Q: What surface of the target does this antibody cover?

A: A mostly helical face, with neighbouring strands and a loop, on a RelE/ParE family toxin from an Actinomycetes type II toxin-antitoxin system. All structures and binding effects here are computed predictions, not experimental findings.

Q: The target sequence is: MSDAWTWHFNPDFDHVAAGLPLEVVSEVERLAEQLAVLGDTAAAAGRGSSHGDGLRTLDIFGGRGFFVYIAMDRMRMIFIVRVVWPH

The starting antibody Fv is: VH: QVQLVQSGAEVKKPGASVKVSCKASGYTFTDYTINWMRQAPGQGLEWMGWIIPRLGIAKYADKFQGRVTFTLDTSISTAYMELSRLRSDDTAVYYCAREEDGYGGALAYWGQGTLVTVSS VL: DVVMTQSPLSLPVTLGQPASISCRSSQSLVSKFGFNRLHWYLQKPGQSPQLLIYKGSYRASGVPDRFSGSGSGTDFTLKISRVEAEDVGVYYCMQSLQLPRTFGQGTKLEIK

Predicted starting complex, target first:
């Protein structure tokens, strides 16, 4: 438990994911779980931001949408900070 | 159409290793997680682990940790499962399967299976 | 590990009659944000498993509407409204919430 990584919507579900189709939320949740399993290599899964702020991006549904996350190594947490679904 | 084609049946002696291939076609290989399962004769299905092709990072069920290795050759869209120090209770049909986006981890596409027989 | 318990393990059914298969998990299969991580597969004789139902209740592509899934949490049910000869095989539930992923023991459906 204590050495396992966890994941969270930041600041919370409502700010990040409210109003999205259920299958989009389900897919983000699934990928966030995989990022938590990756742990200290989770940042390598996504593409980097234009600045060294630690933000990473992963496509969903073949690029029809994406989400932005940050992997907080010391906390062993993945924070999902934005989901973009332009449909 | 999405297709997973596995290598042919193998007969092995106890103590040997086996390497099963799973060639993917009909989709972008690096976009989807590959799971490996096995099924002993007359028995149920057992999950062995999964691998993420983009990163080549694998997770193994604890039961197989130390004996199984998942690898990839992305240039030919092929995943591999190698099981070492074989014993008679490793006799099973081995399956690769691909997860589907939006399906919550469900396995929508399966290879045809590869029978591995371990006999002394 | 999450234990998946199916009942019955053997299910003889008269052609054209309904069938019902239960799957119970040792822990809740509801994800952090409310999605059932429970899936149903059919393995016809001599074939690979095929996905029937995902996330508890959604039919996979090409699956006839006589198949339905219901339930939540720890108790899930697969129903076939009218059994056909092509439905013969072993049905498995699988959970994808916790690692390792685990399957039920299987339910063998056969025409009596």
């Amino acid at each position: 438990m204590s050495d396992a990584w966890t994941w969270h919507f930041n600041p919370d579900f409502d700010h990040v994911a409210a109003g999205l189709p259920l299958e989009v939320v389900s897919e983000v949740e699934r990928l966030a779980e995989q990022l938590a399993v990756l742990g200290d290599t989770a940042a390598a899964a996504g593409r980097g931001s234009s600045h060294g702020d630690g933000l990473r991006t992963l496509d969903i549904f073949g690029g029809r949408g994406f989400f932005v996350y940050i992997a907080m190594d010391r906390m062993r947490m993945i924070f999902i900070v934005r989901v973009v679904w332009p449909h | 159409q999405v297709q997973l084609v596995q290598s042919g049946a193998e007969v092995k002696k106890p103590g040997a290793s086996v390497k099963v291939s799973c060639k993917a076609s009909g989709y972008t290989f690096t976009d989807y997680t590959i799971n490996w399962m096995r099924q002993a004769p007359g028995q149920g299905l057992e999950w062995m682990g999964w691998i993420i092709p983009r990163l080549g990072i694998a997770k193994y069920a604890d039961k197989f940790q130390g004996r199984v290795t998942f690898t990839l050759d992305t240039s030919i869209s092929t995943a591999y499962m190698e099981l070492s120090r074989l014993r008679s209770d490793d006799t099973a049909v081995y399956y690769c399967a691909r997860e589907e986006d939006g399906y919550g981890g469900a396995l929508a596409y399966w290879g045809q299976g590869t029978l591995v027989t371990v006999s002394s | 590990d999450v234990v998946m318990t199916q009942s019955p393990l053997s299910l003889p059914v008269t052609l054209g009659q309904p069938a019902s298969i239960s799957c119970r998990s040792s822990q809740s299969l509801v994800s952090k944000f409310g999605f059932n991580r429970l899936h149903w597969y059919l393995q016809k004789p001599g074939q690979s498993p095929q996905l029937l139902i995902y996330k508890g209740s959604y039919r996979a592509s090409g699956v006839p509407d006589r198949f339905s899934g219901s339930g939540s949490g720890t108790d899930f049910t697969l129903k076939i409204s009218r059994v056909e000869a092509e439905d013969v095989g072993v049905y498995y539930c699988m959970q994808s919430l916790q690692l390792p992923r685990t399957f039920g023991q299987g339910t063998k459906l056969e025409i009596k």

How are residues identified?

A: Numbering is sequential along each chain. Antibody residues are marked heavy or light, and unmarked ones belong to the target.

Q: What does light serine 31 to tyrosine do?

A: This CDR-L1 serine hydrogen-bonds to Glu29. The candidate ranks worse than the starting design, which remains the reference, meaning the best so far. Its placement is uncertain, but a ring may be too bulky to take over that bond.

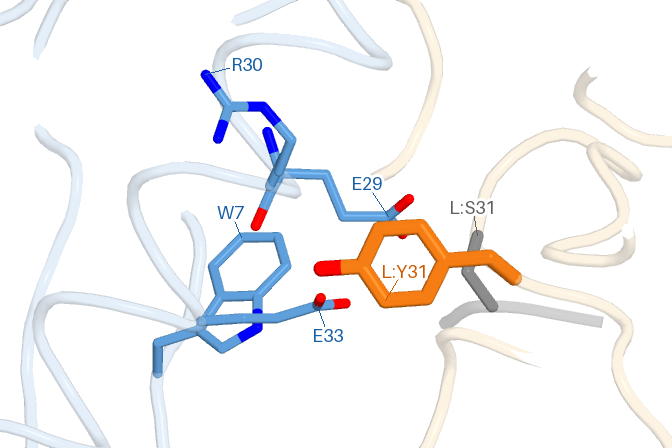
Light serine 31 to tyrosine is overlaid on the earlier pose near Glu29 and Glu33, with the old side chain gray, the new one orange and target residues blue. Each close-up shows one of several predicted models, with close polar atoms joined by dashes; some don't hold up in repeat predictions, and the text doesn't count them.

Q: And heavy aspartate 101 to tyrosine?

A: The aspartate, in CDR-H3, forms a salt bridge with Arg30 and touches Phe61 and the similarly charged Glu27. Tyrosine is predicted to bind worse. No reliable pose emerges, though the site may prefer an acid or a slimmer side chain.

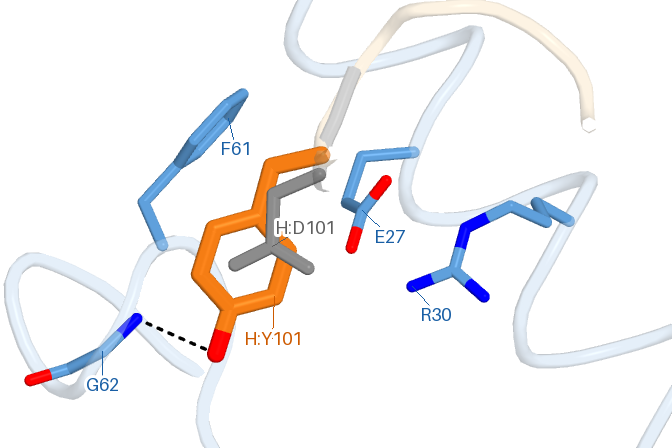
Heavy aspartate 101 to tyrosine is shown with Glu27, Arg30 and Phe61.

Q: What about heavy leucine 55 to aspartate?

A: This CDR-H2 leucine rests against Leu38 and Ala45. The candidate scores below the reference. Its contacts are unclear, but a charge probably suits this nonpolar patch poorly.

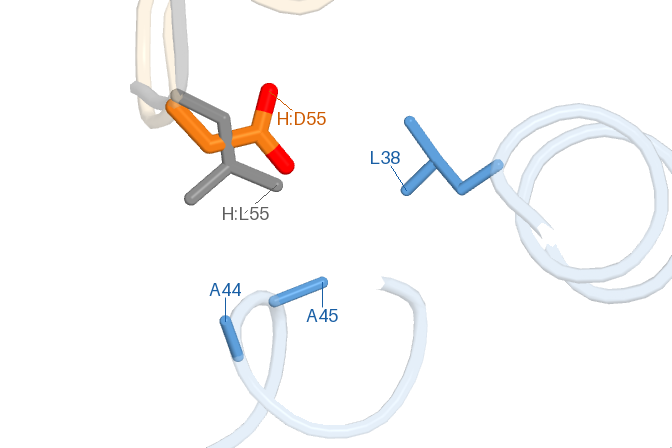
Heavy leucine 55 to aspartate is overlaid on the earlier pose near Leu38 and Ala45.

Q: And heavy leucine 55 to phenylalanine?

A: Replacing the same leucine, beside Leu38 and Ala45, is expected to enhance affinity, and this candidate becomes the reference. The ring lies against Ala44 and Ala45, plausibly covering nonpolar surface more fully. Elsewhere, light Arg37 gains contact with Arg30, while heavy Asp101 loses its Arg30 salt bridge and its packing against Glu27.

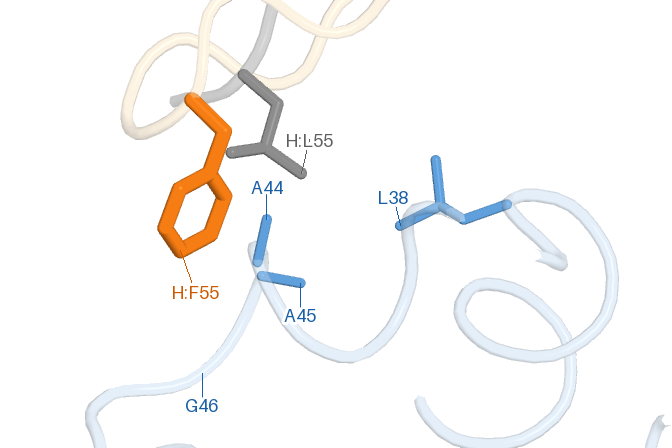
Heavy leucine 55 to phenylalanine appears beside Leu38, Ala44 and Ala45.

Q: How does light phenylalanine 35 to aspartate fare?

A: That CDR-L1 ring covers Leu22, Val25 and Ser26 on the helix. The replacement is predicted to destabilize the complex greatly. The geometry is unresolved, but losing hydrophobic cover is a likely cause.

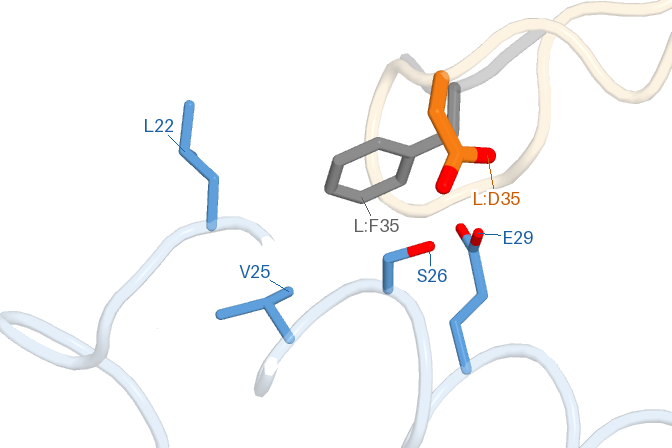
Light phenylalanine 35 to aspartate is overlaid on the earlier pose near Leu22, Val25 and Ser26.

Q: And light phenylalanine 35 to tryptophan?

A: The original ring has the same helix contacts, and tryptophan ranks far worse. It cannot be placed with confidence; perhaps the larger ring does not fit.

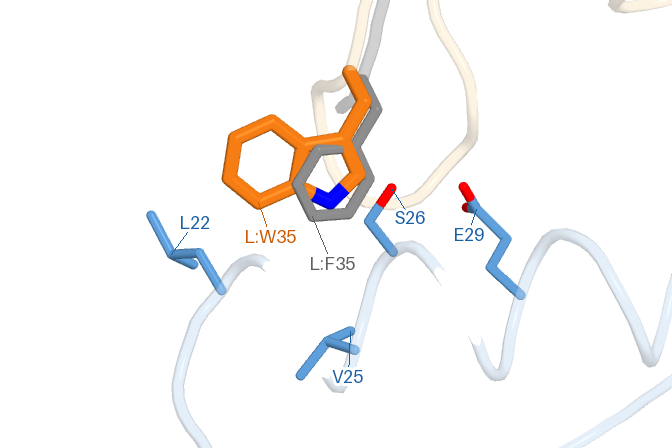
Light phenylalanine 35 to tryptophan is overlaid on the earlier pose beside Leu22 and Val25.

Q: What happens with light serine 31 to lysine?

A: Giving up the serine that bonds to Glu29 is expected to reduce affinity sharply. There is no dependable pose. Lysine could in principle pair with glutamate, so this result and the tyrosine one suggest that small size matters here.

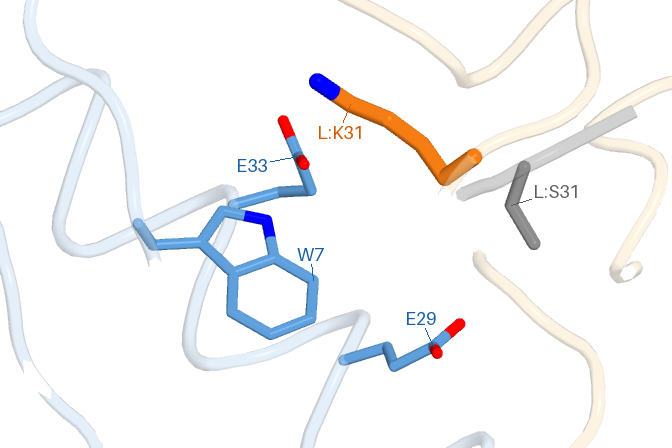
Light serine 31 to lysine is shown with Trp7, Glu29 and Glu33.

Q: What about heavy aspartate 101 to glutamate?

A: In the reference, the aspartate touches Phe61 and sits near Glu27. Glutamate scores above it and is carried forward with heavy Phe55. Still near the like charge, it packs against Glu27 and Phe61 and hydrogen-bonds to the Phe61 backbone, so extra reach may explain the gain. Heavy Thr33 and heavy Ile52 also engage Gln34, while some light chain packing against Glu29, Arg30 and Val37 disappears.

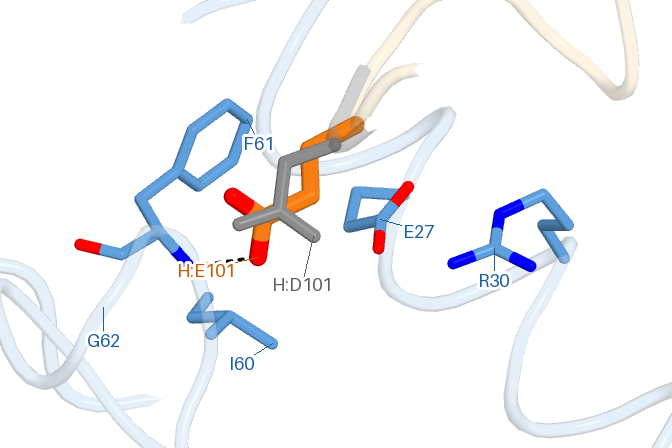
Heavy aspartate 101 to glutamate appears with Glu27, Arg30 and Phe61.

Q: And light phenylalanine 35 to asparagine?

A: The ring now touches Glu29 as well as Leu22, Val25 and Ser26. This candidate is predicted to bind far worse. Asparagine hydrogen-bonds to Ser26 and Glu29, light Tyr58 reaches Leu22, and heavy Lys59 leaves Val37. The new polar bonds apparently cannot repay the lost hydrophobic packing.

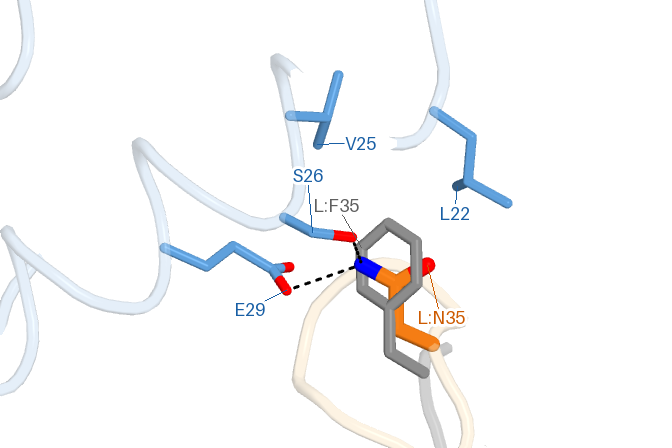
Light phenylalanine 35 to asparagine is shown with Leu22, Val25, Ser26 and Glu29.

Q: What does heavy glutamate 99 to arginine do?

A: This CDR-H3 glutamate forms a salt bridge with Arg30. The candidate scores far below the reference. Although its structure is uncertain, reversing the charge probably turns attraction into repulsion.

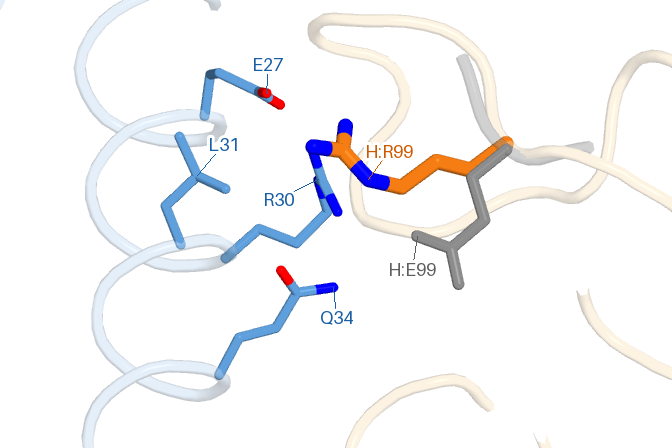
Heavy glutamate 99 to arginine is overlaid on the earlier pose near Arg30 and Gln34.

Q: How does light phenylalanine 35 to tryptophan fare on the current reference?

A: The phenylalanine spans Leu22, Val25, Ser26 and Glu29, and tryptophan again ranks far worse. With no trustworthy pose, excess bulk remains only a plausible reason.

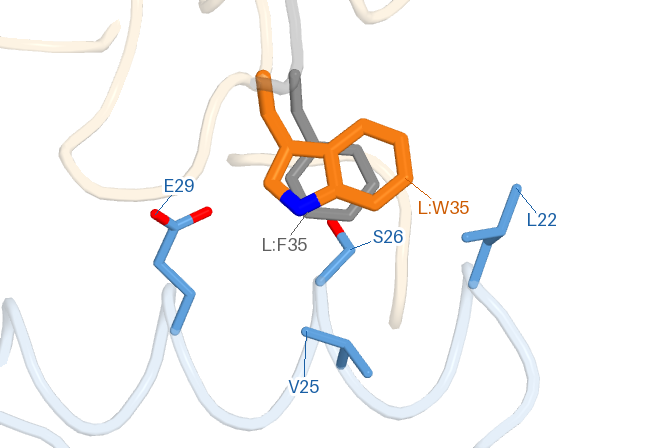
Light phenylalanine 35 to tryptophan appears beside Leu22, Val25, Ser26 and Glu29.

Q: And light lysine 32 to isoleucine?

A: This CDR-L1 lysine lies against Trp7 and hydrogen-bonds to the Trp7 backbone and to His8, while its own backbone bonds to Glu29. Isoleucine is predicted to destabilize the complex severely. Its contacts are unknown, but a short, branched hydrocarbon presumably lacks the needed reach and polar tip.

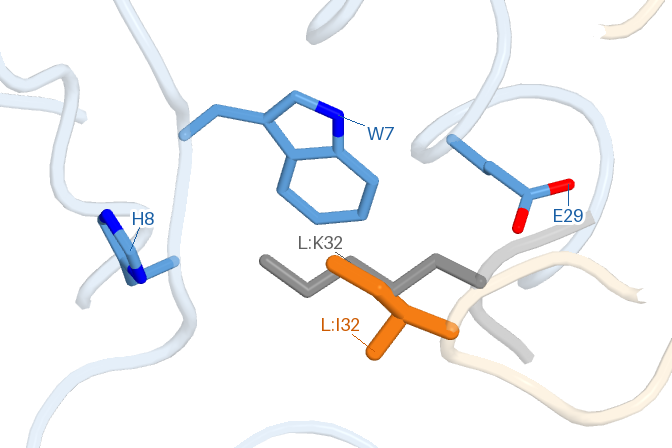
Light lysine 32 to isoleucine is shown with Trp7, His8 and Glu29.

Q: What about light lysine 32 to tyrosine?

A: The same contacts with Trp7, His8 and Glu29 are at stake. Tyrosine scores far below the reference. No clear arrangement emerges, though a rigid ring may be unable to follow the flexible lysine's path.

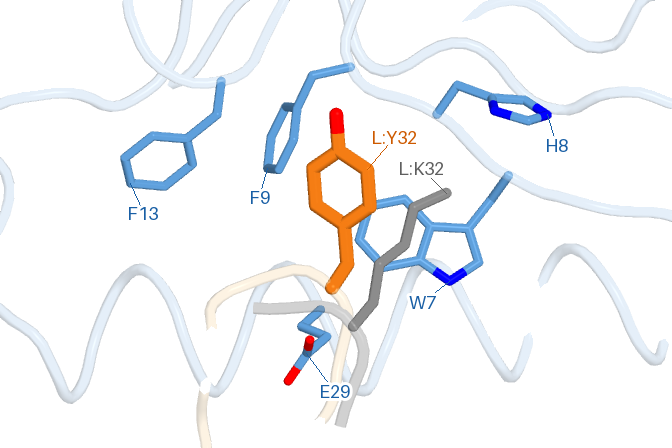
Light lysine 32 to tyrosine appears with Trp7, His8, Phe9 and Phe13.

Q: And heavy glycine 102 to valine?

A: The backbone of this CDR-H3 glycine hydrogen-bonds to Glu27. A large reduction in affinity is expected. The pose is in doubt, but valine might crowd the helix or distort the loop.

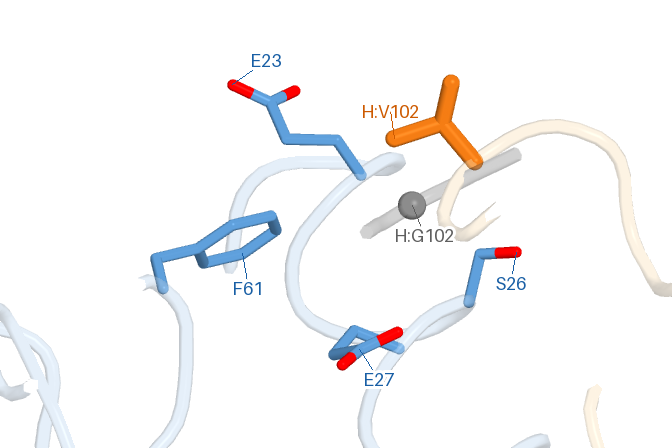
Heavy glycine 102 to valine is shown near Glu23, Ser26 and Glu27.

Q: What does light phenylalanine 33 to glycine do?

A: This CDR-L1 ring meets Trp7, Phe9 and Phe13, and its backbone bonds to Glu29. The candidate is predicted to bind better and becomes the reference. Glycine keeps only the backbone bond. Light Lys32 gains packing against Phe9 but loses its bonds to the Trp7 backbone and Glu29. Light Arg101 forms a salt bridge with Glu33, and heavy Trp50 shifts from Val37 to Gln34. Removing the ring may let the interface settle differently, though the contacts alone do not explain the gain.

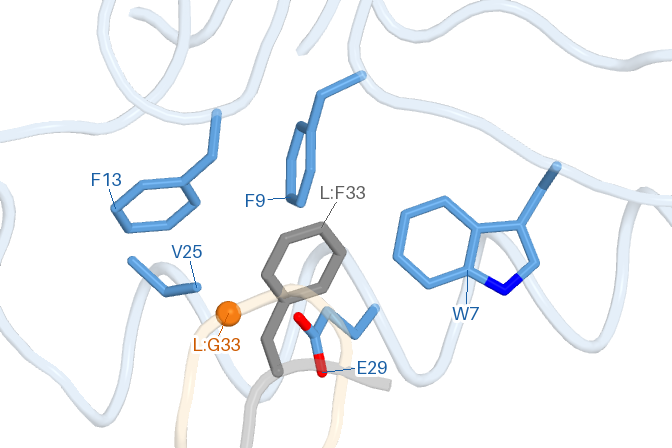
Light phenylalanine 33 to glycine appears with Trp7, Phe9, Phe13 and Glu29.

Q: Which design is best overall?

A: The one combining heavy leucine 55 to phenylalanine, heavy aspartate 101 to glutamate and light phenylalanine 33 to glycine. It ranks far better than the start, and its interface is predicted with confidence.

Its sequence is: VH: QVQLVQSGAEVKKPGASVKVSCKASGYTFTDYTINWMRQAPGQGLEWMGWIIPRFGIAKYADKFQGRVTFTLDTSISTAYMELSRLRSDDTAVYYCAREEEGYGGALAYWGQGTLVTVSS VL: DVVMTQSPLSLPVTLGQPASISCRSSQSLVSKGGFNRLHWYLQKPGQSPQLLIYKGSYRASGVPDRFSGSGSGTDFTLKISRVEAEDVGVYYCMQSLQLPRTFGQGTKLEIK

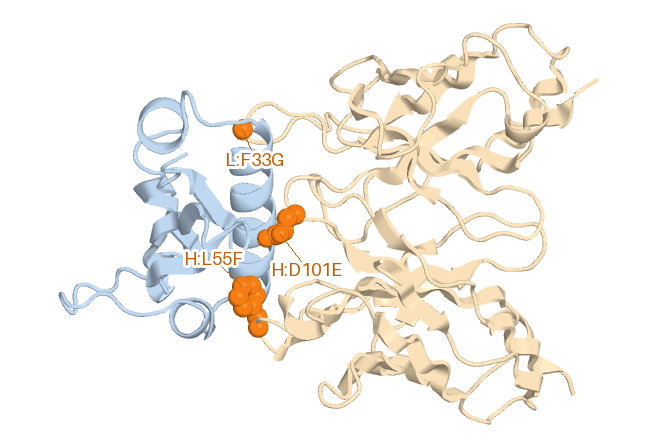
The final complex shows the target in pale blue and the antibody in pale orange, with changed side chains as orange spheres.

Q: What does this target want from a binder?

A: Along the helix, the predictions favor phenylalanine at light 35 over Leu22 and Val25, a small hydrogen-bonding serine at light 31 for Glu29, glycine at heavy 102 beside Glu27, and an acid at heavy 99 for Arg30. Around the edges, they favor phenylalanine at heavy 55 near Leu38 and Ala45, glutamate at heavy 101 reaching Phe61, and lysine at light 32 against Trp7, with glycine next to it at light 33.

They disfavor added bulk at light 31 or heavy 102, polar or larger replacements at light 35, isoleucine or tyrosine at light 32, tyrosine at heavy 101, an acid at heavy 55, and a positive charge at heavy 99.